# Fitting a nanobody to an acidic site on a nucleotidyltransferase domain

A surface that mixes carboxylates with exposed hydrophobic side chains poses a double problem: a binder must cover the nonpolar groups while compensating the charged ones for the water they lose. The site studied here, on a nucleotidyltransferase domain-containing protein from *Bifidobacterium choloepi*, was of this kind.

Target sequence: MPPTAALPAIRNIVAASKPLARQHGVTALYLFGSMAKGTATETSDVDLIYEMDDSRDWRETEAFRADLRAVLHREIDLVRKSYLEIPKTDPYERELQDLFIRSVAKGPLIRILPDDGDAR

Starting nanobody, 123 residues: QVQLQESGGGLVQAGGSLRLSCTTSGLGSGIKVLSWFRQAPGEEREFVGAIRLKGFRPDYADSVKGRFTISRDNAKNTFYLQMNSLKTEDTAVYYCAASKGGSTFFSSAYDYWGQGTQVTVSS

Structure prediction before any mutation:
């Protein structure tokens, strides 16, 4: 099966996001949603799951979003990796969290970071 | 046309709870984020929390995490802020807002605003 990363739009997102992510202390980055599925339209967001160095806070996340938006010319939806990993205690939020995780699991998840070389 | 109307504000004692509502209309396919902001007298508008309509993922300001919960009732076109363990510093006018962008903590990212509802927390 050819990898979804062969699509021109996906390749552009990977190439542009990787150096910006490193600059902002992002340690894991994954593309999901319509861009990863190949179903994106002109108004589709770029949907990313990220993990960031513990020394950084929400200000760094917002700066990362702004840099991505400037380079990709699209709205950016950043999801913290911990959202998928740490169960919510509120039952309503837990149900929505479970639906989100299931939705992500149904489609491709394209790893941008760590690189195969970085994973060592 | 996007319209937002807050309700449910009032006077409550510290430690108490209050539920705010934001009735929405005209959101269309362009609106991606709904949020709550608040403004105390003499202060700038402060982010409280947001939900992303795609997947409904709430996010909160650190000052309210664990105390406030965002929820939505699509059948009623209503977006809620459940406020528990209220403190006097939560006293403010609360606004709901809508954005065509992704989730953001800055009021300047929001083009559509309600008129606000007063919350007063007494000691």
């Amino acid at each position: 099966m050819p990898p979804t990363a062969a699509l021109p739009a996906i390749r552009n997102i990977v190439a542009a996001s990787k150096p910006l992510a490193r600059q902002h202390g992002v340690t894991a980055l994954y593309l999901f949603g319509s861009m990863a599925k190949g179903t994106a339209t002109e108004t589709s967001d770029v949907d990313l799951i990220y993990e960031m160095d513990d020394s950084r806070d929400w200000r760094e996340t917002e700066a990362f979003r702004a840099d991505l938006r400037a380079v990709l010319h699209r709205e950016i939806d950043l999801v913290r990796k911990s959202y998928l990993e740490i169960p919510k205690t509120d039952p309503y939020e837990r149900e929505l969290q479970d639906l989100f995780i299931r939705s992500v699991a149904k489609g491709p998840l394209i790893r941008i970071l760590p690189d195969d070389g970085d994973a060592r | 046309q996007v319209q937002l109307q807050e309700s449910g504000g009032g006077l409550v004692q510290a430690g108490g709870s209050l539920r705010l509502s934001c009735t929405t209309s005209g959101l269309g396919s362009g609106i991606k984020v709904l949020s709550w902001f608040r403004q105390a007298p003499g202060e700038e508008r402060e982010f409280v929390g947001a939900i992303r309509l795609k997947g409904f993922r709430p996010d909160y300001a650190d000052s309210v995490k664990g105390r406030f919960t965002i929820s939505r009732d699509n059948a009623k076109n209503t977006f809620y802020l459940q406020m528990n363990s209220l403190k006097t510093e939560d006293t403010a006018v609360y606004y709901c807002a809508a954005s065509k962008g992704g989730s953001t903590f800055f009021s300047s990212a929001y083009d559509y605003w309600g008129q606000g509802t007063q919350v007063t927390v007494s000691s």

All structures and effects on binding were computed by a predictive model, not measured. Numbering is sequential along each chain and follows no antibody scheme. Each round was compared with its parent, the best design up to that point.

## CDR3 and the edge of CDR2

Round 1 changed binder phenylalanine 105 to serine and phenylalanine 106 to tyrosine. Both CDR3 rings had rested against Trp58 and Glu62 on a target helix. Predicted binding moved downward, and the parent was retained. The model could not place the variant reliably, so no new contacts could be read. Lost aromatic packing was a plausible cause, although the edits were not separated.

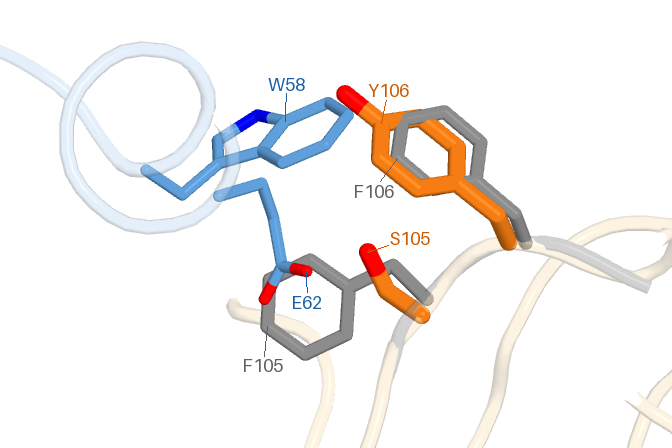
Phenylalanine 105 to serine and phenylalanine 106 to tyrosine, with old side chains gray, new ones orange, and target Trp58 and Glu62 blue. Throughout, dashed lines are the polar contacts of just the one model drawn; the discussion ignores those that don't recur across predictions.

Round 2 changed glycine 102 to threonine and phenylalanine 105 to tyrosine. The glycine had only grazed target Glu75 and Ile76, while the ring lay against Trp58 and Glu62. The computed effect was positive, and both edits were kept. Thr102 hydrogen-bonded to Glu75 and the Ile76 backbone, and Tyr105 preserved the ring contacts. The added bonds may have helped, even though binder Arg52 now lay near the like charge of target Arg65.

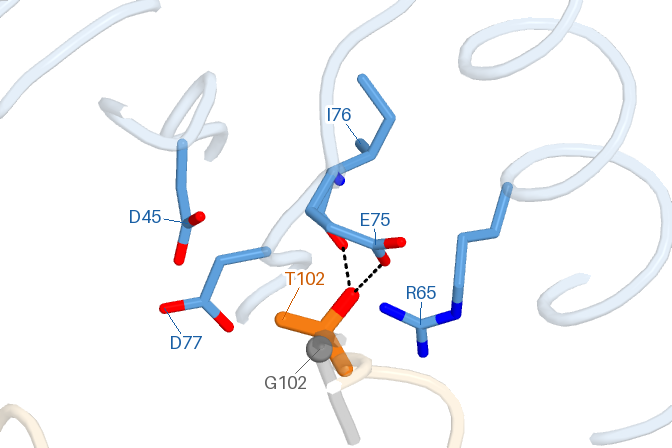
Glycine 102 to threonine, with target Glu75, Ile76 and Asp77.

Round 3 changed proline 58 to threonine in CDR2 and glycine 101 to serine in CDR3. The proline had leaned on target Glu93 and Leu96, and the glycine had scarcely reached Glu75. Binding rose, according to the model, and the pair was carried forward. Thr58 hydrogen-bonded to Glu93 and Ser101 to Glu75. Small hydroxyl donors suit carboxylates, and either could have supplied the gain.

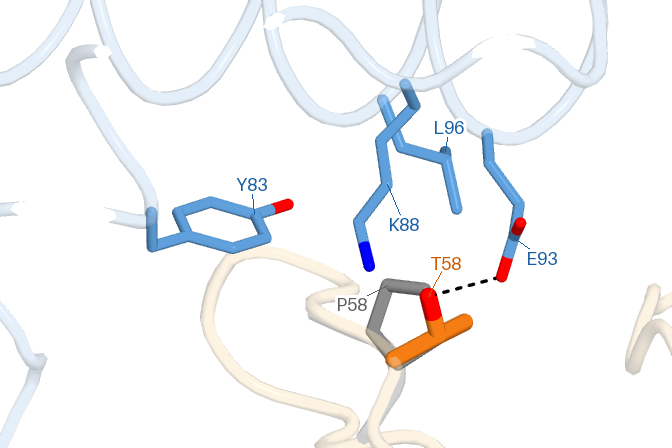
Proline 58 to threonine, with target Lys88, Glu93 and Leu96.

## The acidic cluster and its hydrophobic flanks

Round 4 changed lysine 54 to arginine and threonine 102 to alanine. The CDR2 lysine had formed a salt bridge with target Asp47, while the threonine bonded to Glu75 and Ile76 and packed against the latter. Judged against the parent, the predicted effect was a large reduction, and neither edit was kept. Arg54 paired with target Asp45, Asp47 and Asp77, but Ala102 retained only the backbone bond to Glu75. The wider charge pairing apparently could not make up for the threonine, though this round isolated neither edit.

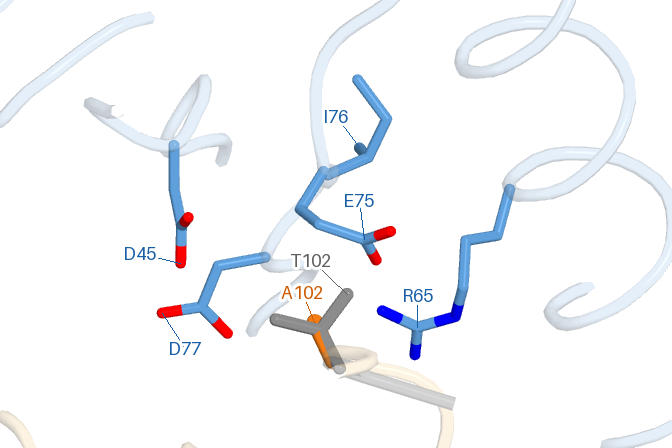
Threonine 102 to alanine, with target Glu75, Ile76 and Asp77.

Round 5 changed glycine 55 to serine, at a CDR2 position in faint contact with target Leu96 and Phe100. The model indicated a stronger interface, and the edit joined the parent. Ser55 settled against Phe100, suggesting that a small side chain filled space the glycine had left open.

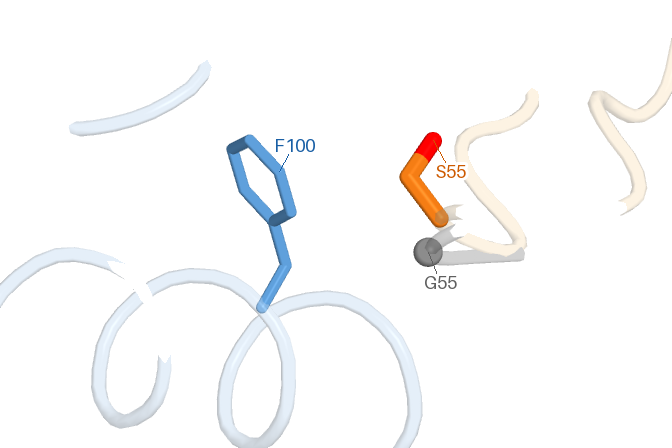
Glycine 55 to serine, beside target Phe100.

Round 6 returned tyrosine 105 to phenylalanine, removing the hydroxyl from the ring against target Trp58 and Glu62. In the computed comparison the variant came out worse, so tyrosine stayed. Phe105 touched the same residues. The hydroxyl therefore seemed useful, but the contacts did not explain why.

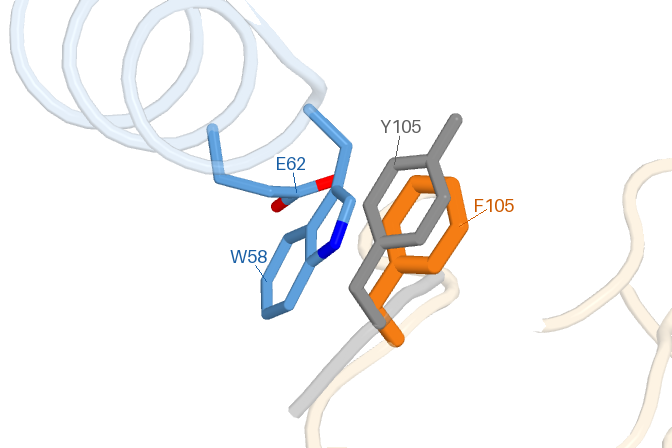
Tyrosine 105 to phenylalanine, beside target Trp58 and Glu62.

Round 7 changed lysine 32 to arginine in CDR1 and lysine 54 to arginine in CDR2. Lys32 had paired with target Asp45 and touched Glu75, while Lys54 paired with Asp47. Relative to the parent, modelled binding moved upward, and both arginines were adopted. Arg32 kept the lysine's contacts and also packed against Asp45, to which Arg54 shifted its salt bridge. The broad guanidinium group may suit clustered carboxylates, although the share of each edit was unresolved.

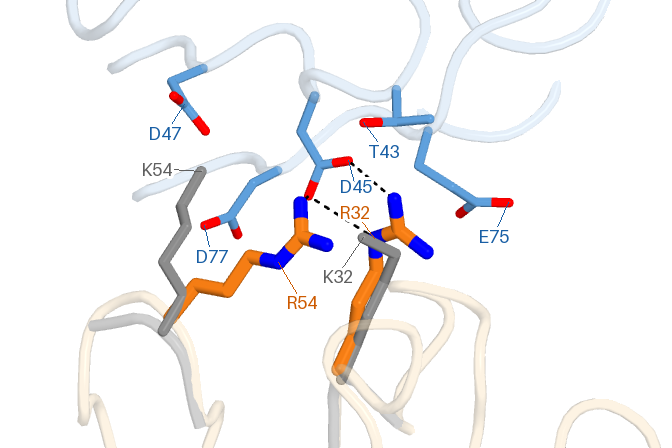
Lysine 32 to arginine and lysine 54 to arginine, with target Asp45, Asp47, Glu75 and Asp77.

## Contacts with the target helices

Round 8 changed serine 103 to glutamine, lengthening a CDR3 side chain that had hydrogen-bonded to target Glu62. The predicted effect was strongly negative, and the serine remained. Gln103 lost the bond and merely brushed target Glu62 and Arg65. Glutamine can also donate hydrogen bonds, so the difficulty probably lay in its length and geometry.

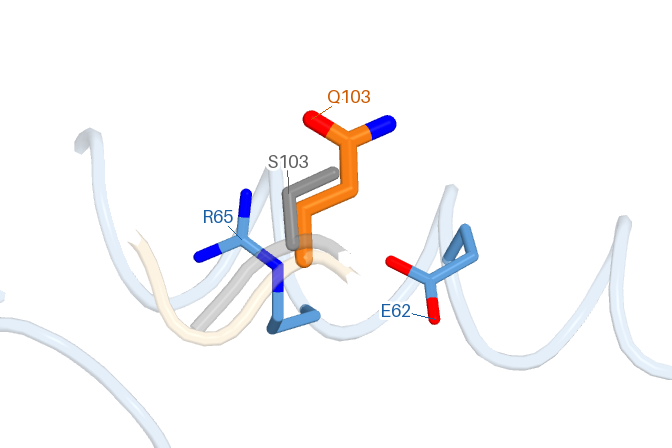
Serine 103 to glutamine, with target Glu62 and Arg65.

Round 9 changed binder threonine 58 to tryptophan and phenylalanine 106 to tyrosine. The threonine had bonded to and lain against target Glu93, and the phenylalanine had met target Trp58 and Glu62. Binding dropped in the model, and the pair was discarded. The new tryptophan spread over target Tyr92, Glu93 and Leu96 without the hydrogen bond, and binder Phe56 lost contact with Leu96. Tyr106 kept the earlier partners. The indole may have cost more than it added, but a penalty from Tyr106 could not be excluded.

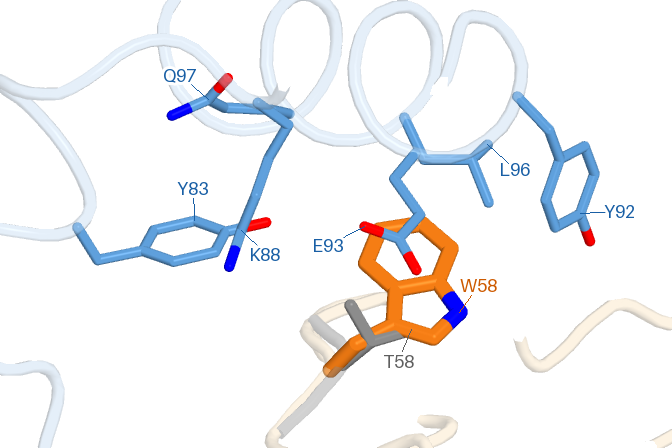
Binder threonine 58 to tryptophan, with target Tyr92, Glu93 and Leu96.

## The target loops at Asp45 and Glu75

Round 10 changed arginine 32 to serine. The arginine had lain along target Asp45 and Glu75, forming a salt bridge with the former. Against the parent, the computed effect was a large reduction, and the edit was rejected. Ser32 made no persistent contact, and binder Thr102 lost its packing against target Ile76, although Arg54 gained a bridge to target Asp47. Serine presumably lacked both the reach and the charge needed here.

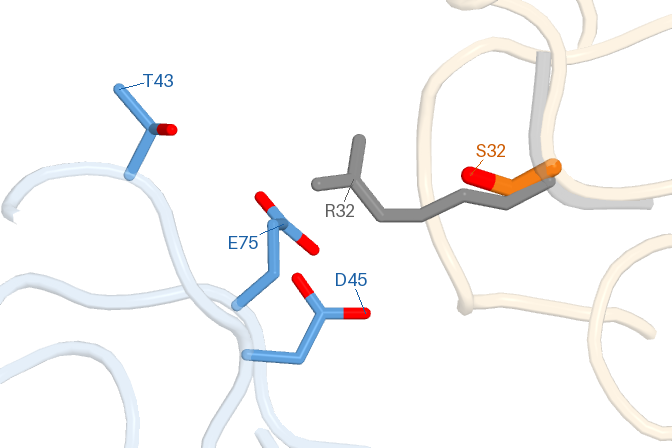
Arginine 32 to serine, with target Thr43, Asp45 and Glu75.

Round 11 changed threonine 102 to alanine alone, at the position engaging target Glu75 and Ile76. The model reported a weaker interface, so threonine was retained. Only the backbone bond to Glu75 survived at this position, and framework Thr69 lost contact with target Asp90. The result supported a role for the threonine side chain, whose removal probably explained at least part of round 4.

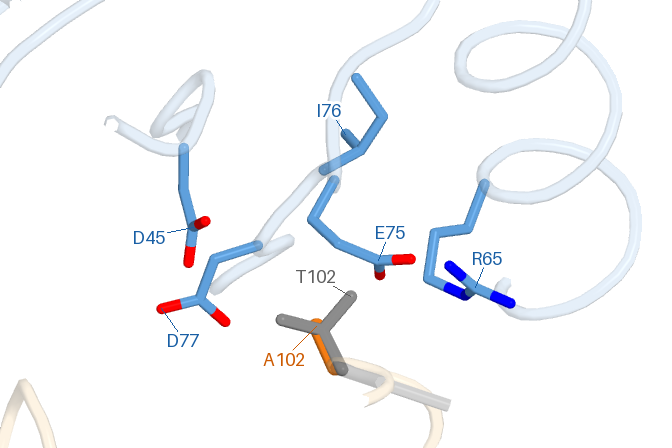
Threonine 102 to alanine, with target Arg65, Glu75 and Ile76.

Round 12 changed arginine 32 to proline and arginine 54 to tyrosine. Both arginines had formed salt bridges with target Asp45, and Arg32 had also touched Glu75. The variant was predicted to be far worse than the parent and was set aside. No dependable binding geometry emerged. Removing positive charge opposite the acidic cluster was a likely cause, though proline might also have distorted CDR1.

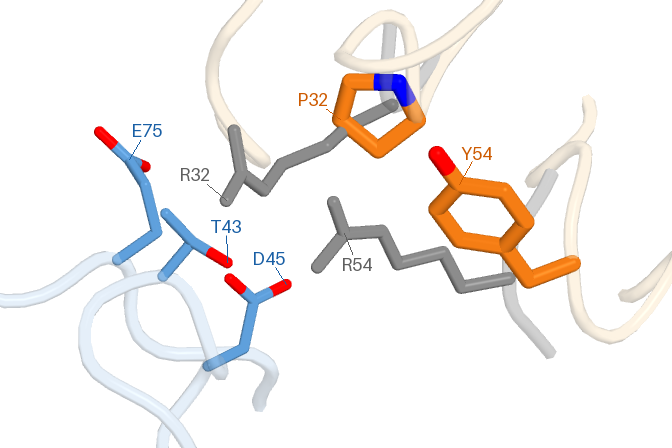
Arginine 32 to proline and arginine 54 to tyrosine, overlaid on the parent's pose beside target Thr43, Asp45 and Glu75.

## The aromatic surfaces at target Trp58 and Tyr83

Round 13 changed tyrosine 105 to lysine, replacing the ring against target Trp58 and Glu62 with a flexible cation. Predicted binding moved downward, and the parent stood. Lys105 touched Trp58 but formed no salt bridge with Glu62. Elsewhere, binder Thr102 lost a hydrogen bond to target Glu75, and Thr69 parted from target Asp90. An aromatic face appeared more valuable here than a complementary charge.

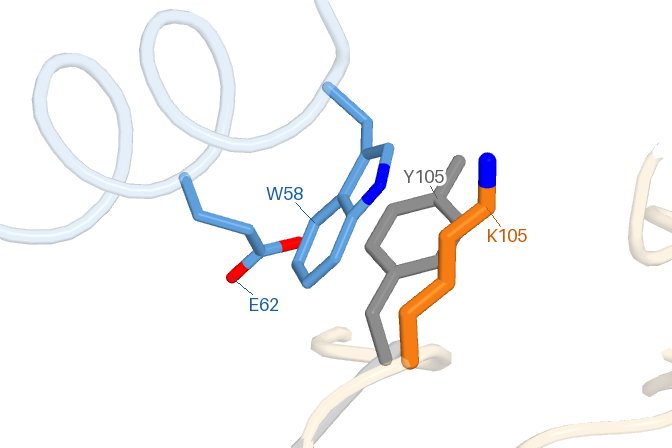
Tyrosine 105 to lysine, beside target Trp58 and Glu62.

Round 14 changed arginine 57 to tyrosine and tyrosine 105 to alanine. The CDR2 arginine had paired with target Asp77 and lain across Val79, Tyr83 and Phe100, while Tyr105 covered Trp58 and Glu62. The modelled effect was strongly negative, and both edits were dropped. Tyr57 met target Val79, Arg80 and Tyr83, and Ala105 reached only Trp58. New hydrogen bonds involving backbone atoms joined binder Arg52, Phe56 and Thr104 to target Leu78, Tyr83 and Glu62, respectively. Earlier rounds made the missing ring at 105 a likely contributor, leaving the effect of Tyr57 unknown.

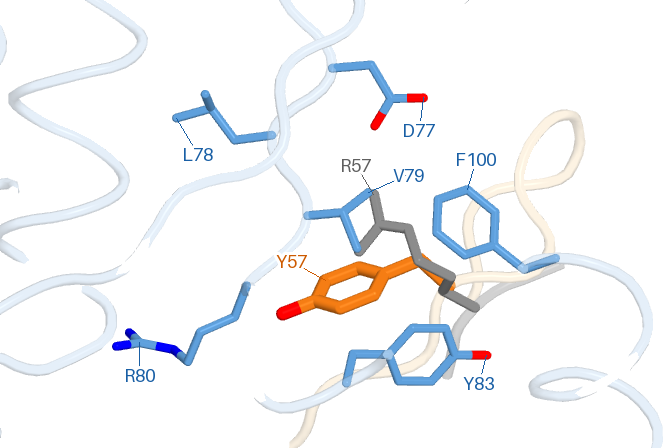
Arginine 57 to tyrosine, with target Asp77, Val79, Arg80 and Tyr83.

Round 15 changed arginine 57 to phenylalanine, again replacing the partner of target Asp77, Val79, Tyr83 and Phe100. Binding rose, according to the model, and the edit was kept. Phe57 packed against Tyr83, and binder residues 55 to 57 all made backbone hydrogen bonds with that tyrosine. Binder Arg52 bonded to the target Leu78 backbone, while Thr69 left target Asp90. A better seated CDR2 apparently outweighed the lost salt bridge, perhaps because Arg52 and Arg54 could pair with Asp77.

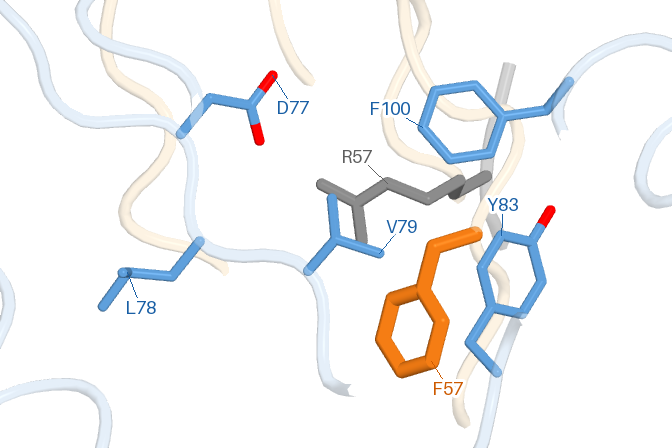
Arginine 57 to phenylalanine, with target Asp77, Leu78 and Tyr83.

## The interface as a whole

The design from round 15 was the best overall, with a confidently modelled interface and far better predicted binding than the start. It had acquired Arg32, Arg54, Ser55, Phe57, Thr58, Ser101, Thr102 and Tyr105.

Final sequence: QVQLQESGGGLVQAGGSLRLSCTTSGLGSGIRVLSWFRQAPGEEREFVGAIRLRSFFTDYADSVKGRFTISRDNAKNTFYLQMNSLKTEDTAVYYCAASKSTSTYFSSAYDYWGQGTQVTVSS

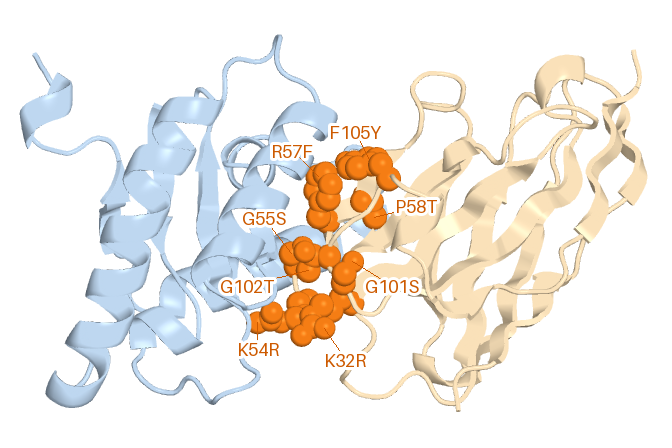
The final complex, with the target pale blue, the binder pale orange and side chains that differ from the start as orange spheres.

The predictions favored long, positive side chains facing target Asp45, Asp47 and Asp77, supplied by binder arginines 32, 52 and 54. At the other carboxylates they favored short hydroxyl residues: Thr102 against target Glu75 and Ile76, Ser103 against Glu62 and, on the evidence of paired edits only, Thr58 against Glu93.

On the aromatic surfaces, the preferred binder residues were tyrosine at 105 against target Trp58, phenylalanine at 57 against Tyr83 and serine at 55 against Phe100. Binder Phe56 and Phe106 completed the packing, with framework Tyr60, Ser71 and Arg72 along target Tyr92 and Glu93.

The predictions argued against a short, neutral residue at 32, alanine at 102, glutamine at 103 and removal of the ring at 105, and less certainly against bulk at 58 or tyrosine at 106. Nor did a nearby carboxylate always call for a cation: at both 57 and 105, the model preferred an aromatic ring.